# Minibinder swaps against a Paludibaculum DUF4352 protein

The target is a DUF4352 domain-containing protein from Paludibaculum.

Target sequence: MKWWLLAFITLASLFLCAAQDQRKQKGALLNVVECKAVRHEDSILLDAKLRNDGEDTIKNVVLTIYFVGPGKKVVATRKTDIDATDIEPGGEAEISLETPFPARTIALRFETRTRMERWIDLKNDGPFPIE

Starting binder, the first parent: PNYNDMSIEELARYAYRAYEEQGPDAEETVRARHRLRDDLEEAAGGESREDEFYDYEKNEEEIEAFFERLRRLL

The two are predicted to dock like this:
Amino acid sequence: MKWWLLAFITLASLFLCAAQDQRKQKGALLNVVECKAVRHEDSILLDAKLRNDGEDTIKNVVLTIYFVGPGKKVVATRKTDIDATDIEPGGEAEISLETPFPARTIALRFETRTRMERWIDLKNDGPFPIE
Amino acid sequence: PNYNDMSIEELARYAYRAYEEQGPDAEETVRARHRLRDDLEEAAGGESREDEFYDYEKNEEEIEAFFERLRRLL
């Protein structure tokens, strides 16, 4: 009961809103300027670099990784915090993580948002082949 | 498409159309569903866990249930 009621109330409230904005963090733009994804047995070692190409400092980035298989089919997703200091305009943040290798994954694609659920536009988001 | 510029209603309709045309595991379907789910959870005053791994082959029933509910709302 509680979950379907929340979903219904949420959707109805959004339809009643005259301005359905604020899903995106205005002035925020990230760019994947480097990405190296290497398979190591049952894992992927991911090293990437994000540059803030926007006008505002970006905080509390959450990264979503799409594990893409043949035929542009997604086999898995992973969502993780980037424990980054503030990323000033023109600044960079490094991503270094190890993640399980889902079977049949051939490439990665990324999405970014803030912890406050505001989406951040992302340039050069993939697909990045696994080497 | 730029999902970030869609309203939640536009995103919901786009996600369902992608599901019908390309299936539940197509990249466009998955990306639209993921965004829609997060947007709905934010609107309800909460956020799912940030460190989440989701296996699409093991969760087919949950994914189909999501789109059945979405169909009924649209």

All structures and binding effects here are computed predictions, not measurements.

1. The first mutant swaps binder alanine 26 to tyrosine and histidine 34 to asparagine. Loop residue Ala26 grazes target Lys72; His34, in helix 2, hydrogen-bonds to target Thr64 and rests against Tyr66. At a quick pass, the pair is predicted to be binding-neutral. Tyr26 leans on target Lys72 while Asn34 makes little contact, so a gain may offset a loss. The parent stays.

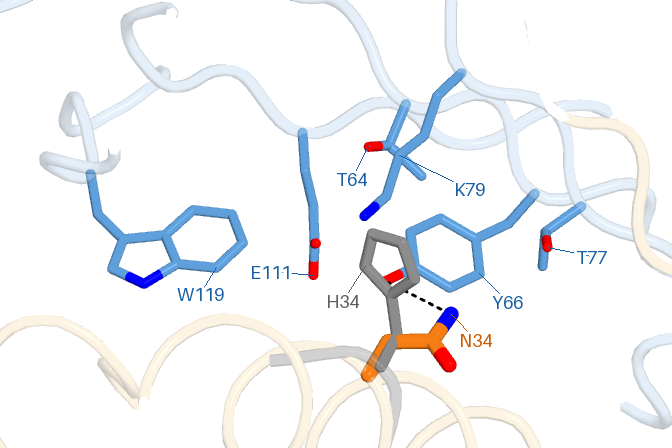
Histidine 34 to asparagine, old side chain gray and new orange, with target residues including Thr64, Tyr66 and Thr77 in blue. These views use one predicted model apiece and draw its polar contacts as dashes; some don't hold up in repeat predictions, and the text doesn't count them.

2. Binder glutamine 22 goes to glutamate and arginine 35 to lysine. Gln22, in helix 1, brushes target Lys73; Arg35, in helix 2, salt-bridges target Glu111 and lies against Trp119. The mutant shows a predicted affinity gain. Both positions keep their contacts, while binder Glu57 loses its bridge to target Arg104, so the contacts do not explain the gain. Both swaps carry forward.

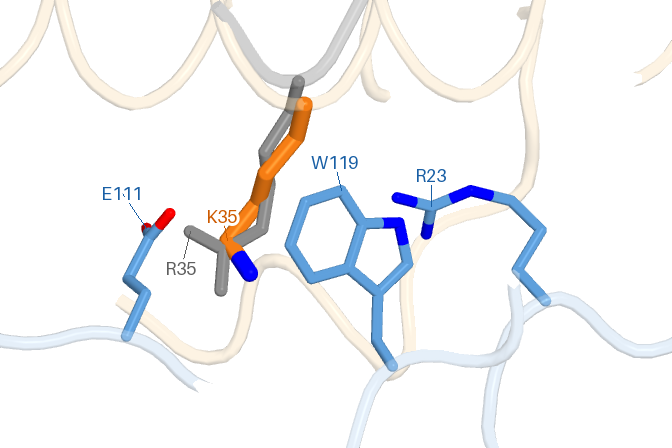
Arginine 35 to lysine, with target Arg23, Glu111 and Trp119.

3. Binder arginine 31, in helix 2, goes to lysine. The arginine lies against target Tyr66 and Arg109 and salt-bridges Glu111 and Asp125. The change hurts predicted binding badly. Lys31 keeps only target Tyr66, suggesting that positive charge alone cannot replace arginine's longer reach and forked tip. The parent stays.

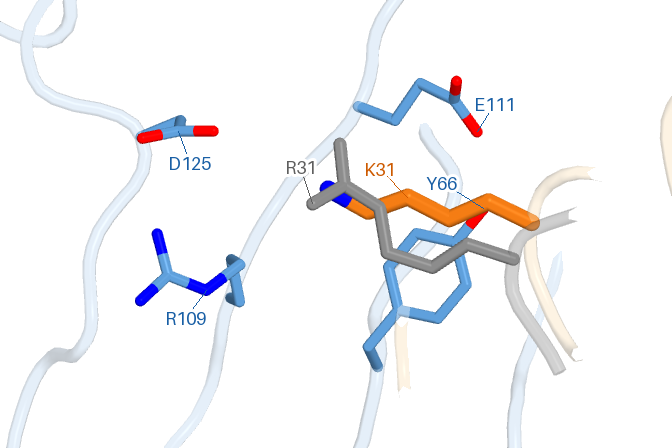
Arginine 31 to lysine, with target Tyr66, Arg109, Glu111 and Asp125.

4. This mutant swaps binder aspartate 38 to glutamate and tyrosine 54 to arginine. Asp38, in helix 2, salt-bridges target Lys79 and Arg113 and touches Trp119; strand residue Tyr54 pairs backbones with target Thr77. The predicted outcome for target engagement is a loss. Those contacts persist, but others go, including the bridge from binder Asp25 to target Lys73. Either swap might disturb the fit, and neither is kept.

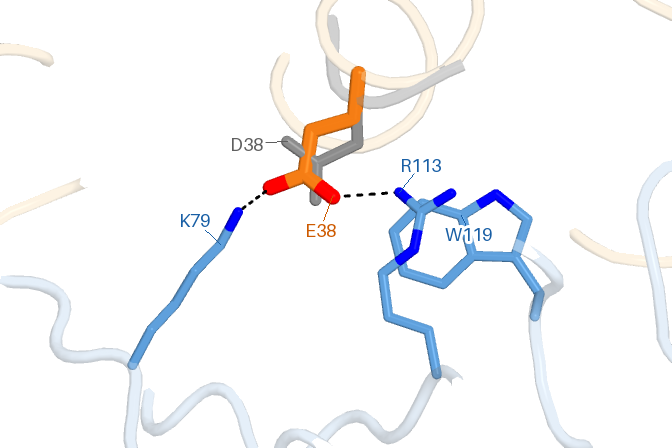
Aspartate 38 to glutamate, with target Lys79, Arg113 and Trp119.

5. Binder arginine 31, which bridges target Glu111 and Asp125 beside the like-charged Arg109, goes to glutamine. Where this swap is made, predicted affinity falls steeply. The binder cannot be placed reliably, so its contacts are unknown. As with lysine, the likely cost is losing arginine's hold on the target's acids. Arg31 stays.

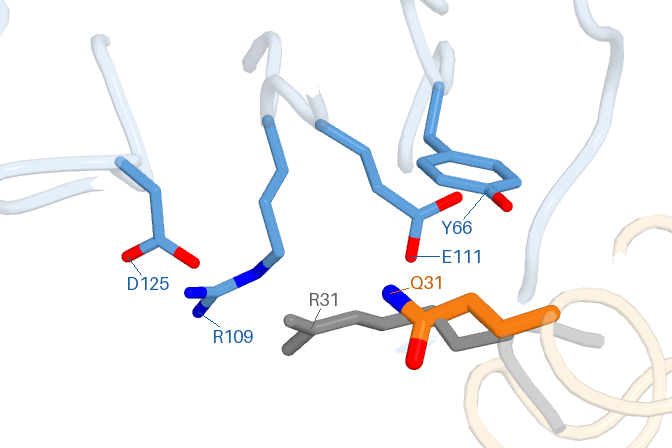
Arginine 31 to glutamine, with target Tyr66, Arg109, Glu111 and Asp125.

6. Binder serine 7 goes to phenylalanine and alanine 44 to lysine. Loop residue Ser7 touches target Gln20; Ala44, in helix 2, skims target Trp3, Leu6 and Thr10. With both present, modelled binding appears greatly diminished. Phe7 still meets target Gln20, Lys44 finds no lasting partner, and binder helix 1 loses target Leu14 and Phe15. Added bulk or charge may unsettle the fit against that hydrophobic target helix. Both swaps are dropped.

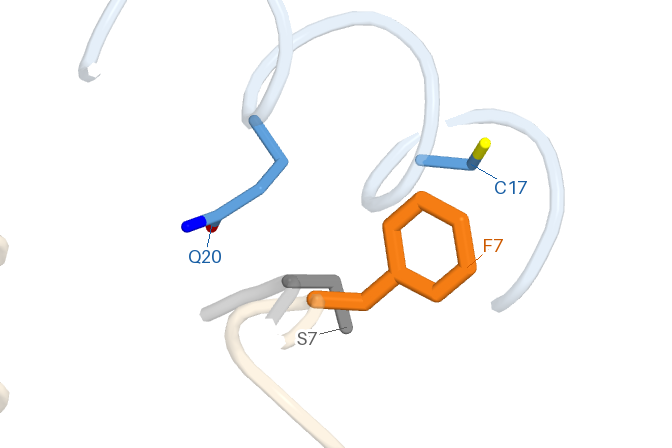
Serine 7 to phenylalanine, with target Cys17 and Gln20.

7. This mutant swaps binder phenylalanine 53 to leucine and leucine 73 to glutamate. Strand residue Phe53 nestles against target Phe67, Ala76 and Pro102; Leu73, in helix 3, meets target Phe8, Leu11 and Ala12. On a quick pass, the pair seems to hurt predicted binding severely. The binder shifts, and neither new residue holds a contact. Lost hydrophobic packing at either site could be responsible. The parent stays.

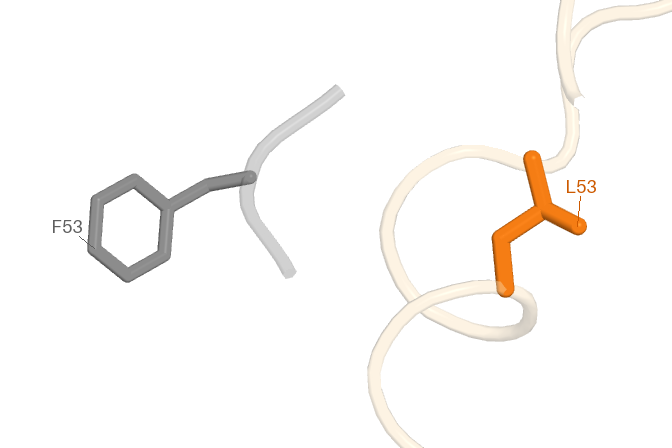
Phenylalanine 53 to leucine, with the parent overlaid on the new pose and no target residue near enough to draw.

8. Binder phenylalanine 53, seated against target Phe67, Ala76 and Pro102, goes to arginine. The mutant shows a predicted affinity loss. The binder moves, and Arg53 only grazes target Arg78, Lys79 and Thr80. Neither leucine nor arginine holds the nonpolar patch, which probably prefers an aromatic ring. Phe53 stays.

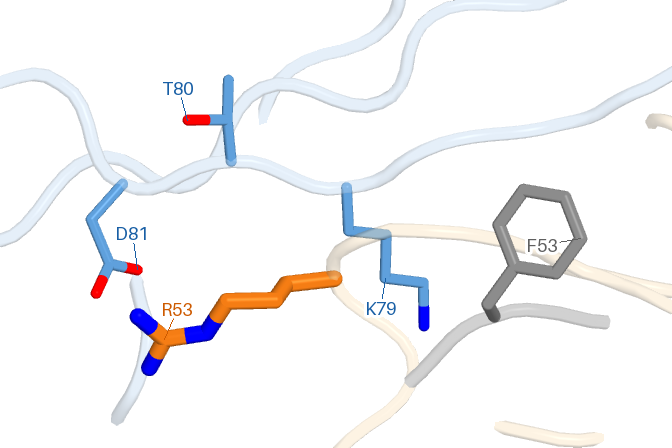
Phenylalanine 53 to arginine, with the parent overlaid on the new pose, near target Lys79, Thr80 and Asp81.

9. Binder glutamate 42, which sits in helix 2 against target Glu117, goes to tryptophan. The change helps predicted binding. Trp42 covers target Met116 and Glu117, and the binder's following loop gains contacts with target Arg113 and Arg115. The ring probably adds packing while removing an acid from beside another acid. This mutant becomes the parent.

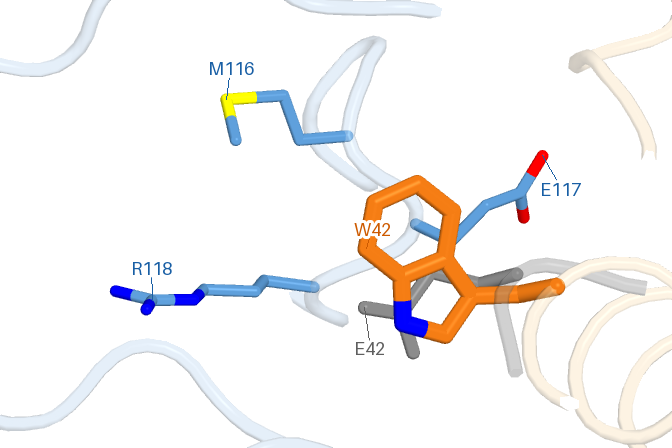
Glutamate 42 to tryptophan, with target Met116, Glu117 and Arg118.

10. Binder leucine 73, resting on target Phe8 in this parent, goes to arginine. The predicted outcome for engagement is essentially no change. Arg73 only brushes target Phe8 and Ile9, so close packing here seems dispensable, though tolerance of arginine need not extend to glutamate. The parent keeps leucine.

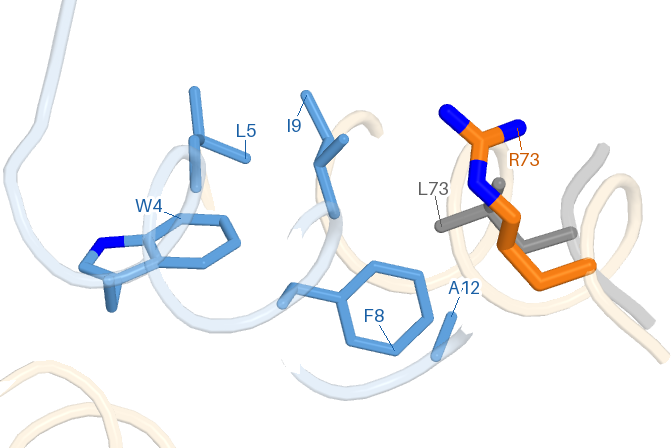
Leucine 73 to arginine, with target Trp4, Leu5, Phe8, Ile9 and Ala12.

11. Binder tyrosine 56, in helix 3, goes to glutamate. The tyrosine pairs backbones with target Val75 and lies against it and Ala76. Where this swap is made, predicted affinity climbs. Glu56 keeps those contacts, reaches target Val74 and hydrogen-bonds to Thr77. Binder His34 also bonds to target Thr77, giving up packing against Thr64 and Tyr66. The added polar bonds probably help, and the swap carries forward.

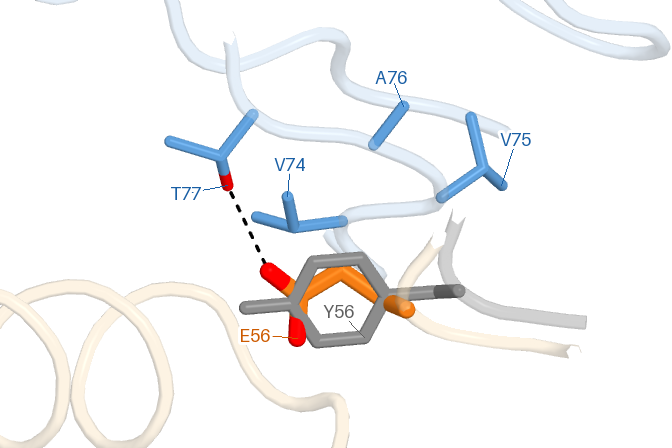
Tyrosine 56 to glutamate, with target Val74, Val75, Ala76 and Thr77.

12. Binder aspartate 38 goes to asparagine and glutamate 50 to aspartate. Asp38 bridges target Lys79 and Arg113; loop residue Glu50 bridges target Arg115 and pairs backbones with Asp81. In the presence of both swaps, computed binding appears sharply diminished. Asn38 trades its bridges for a hydrogen bond to target Glu117, and Asp50 has no stable partner. Lost charge, shorter reach or both may be responsible. Neither swap is kept.

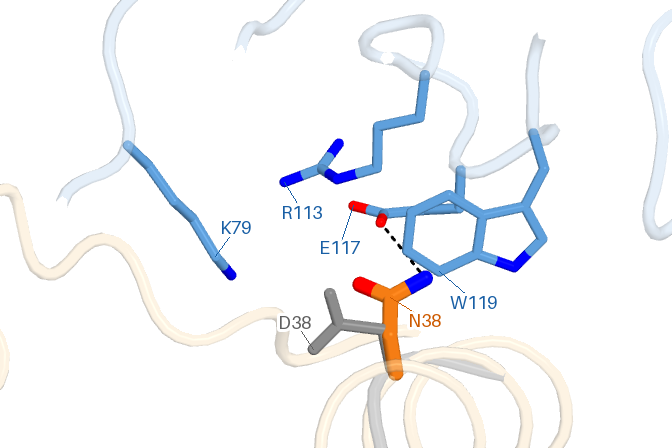
Aspartate 38 to asparagine, with target Lys79, Arg113, Glu117 and Trp119.

13. Binder serine 48 goes to valine. This loop serine hydrogen-bonds to target Arg113, Glu117 and the Arg115 backbone. At a quick pass, the swap seems to hurt predicted binding. Val48 scarcely reaches the target, and binder Glu50 loses its backbone bond to target Asp81. Valine apparently gives up the hydroxyl's bonds without enough packing in return. Ser48 stays.

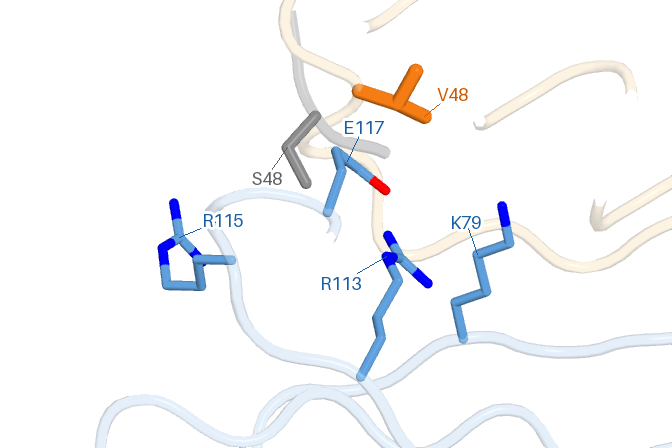
Serine 48 to valine, with target Lys79, Arg113, Arg115 and Glu117.

14. Binder alanine 12, in helix 1 and lightly touching target Leu11 and Phe15, goes to tryptophan. The mutant shows a loss in predicted affinity. Trp12 finds no consistent contact, the binder shifts, and its Leu40 leaves target Leu11. The ring may be too large for this space, and the swap is dropped.

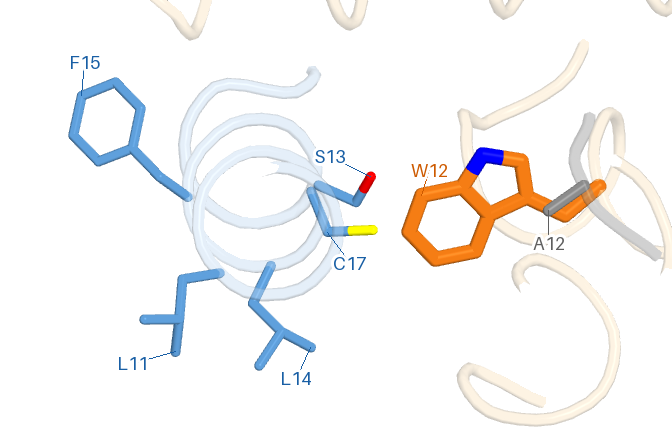
Alanine 12 to tryptophan, with the parent overlaid on the new pose, near target Leu11, Leu14 and Phe15.

15. Binder aspartate 51, a strand residue grazing target Lys79, goes to glutamate. The change is neutral for predicted binding. The longer Glu51 hydrogen-bonds to target Thr80 and the Asp81 backbone, while binder Phe53 loses target Arg78. These effects may cancel. The parent stays.

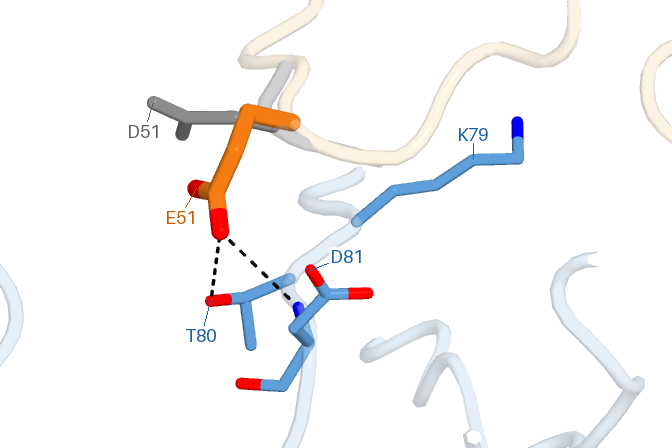
Aspartate 51 to glutamate, with target Lys79, Thr80 and Asp81.

16. Binder serine 48, hydrogen-bonded to target Arg113, Arg115 and Glu117, goes to tyrosine. The computed outcome for engagement is no real change. Tyr48 loses those bonds but lies against target Val62, Arg113 and Arg115. Unlike valine, it seems to pack well enough to compensate. The parent keeps serine.

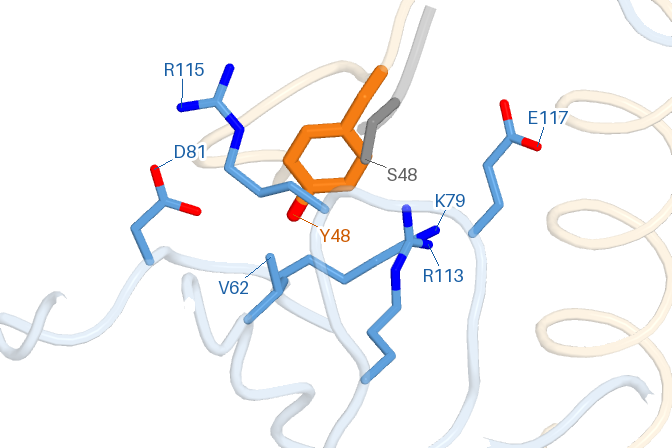
Serine 48 to tyrosine, with target Val62, Arg113, Arg115 and Glu117.

The best design is mutant 11, predicted to bind far better than the start. It carries glutamine 22 to glutamate, arginine 35 to lysine, glutamate 42 to tryptophan and tyrosine 56 to glutamate.

Final binder: PNYNDMSIEELARYAYRAYEEEGPDAEETVRARHKLRDDLEWAAGGESREDEFYDEEKNEEEIEAFFERLRRLL

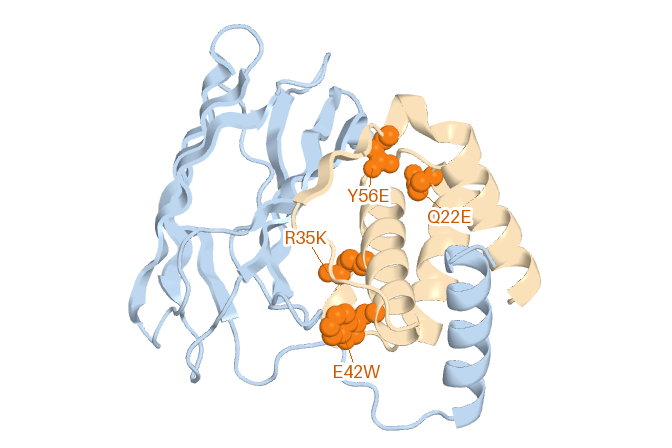
The final complex, target pale blue and binder pale orange, with side chains that differ from the start as orange spheres.

The predictions favor a binder whose helix 2 matches the target's charges: arginine at 31 for target Glu111 and Asp125, and probably aspartate at 38 for target Lys79 and Arg113, though that position is only changed in paired swaps. They also favor tryptophan at 42 over target Met116 and Glu117. Binder Glu22 and Lys35 are supported only as a pair.

Along the target strand from Val75 to Asp81, the predictions favor backbone pairing, supported by an aromatic ring at binder position 53 and glutamate at 56 reaching target Thr77. Glutamate at 50 may matter for reaching target Arg115. Binder position 48 accepts serine for hydrogen bonds or tyrosine for packing, while 51 tolerates glutamate and 73 arginine.

The predictions disfavor lysine or glutamine at binder position 31, valine at 48, arginine at 53 and tryptophan at 12. Combining bulk at 7 with charge at 44, near the target's hydrophobic helix, is also expected to cost binding heavily.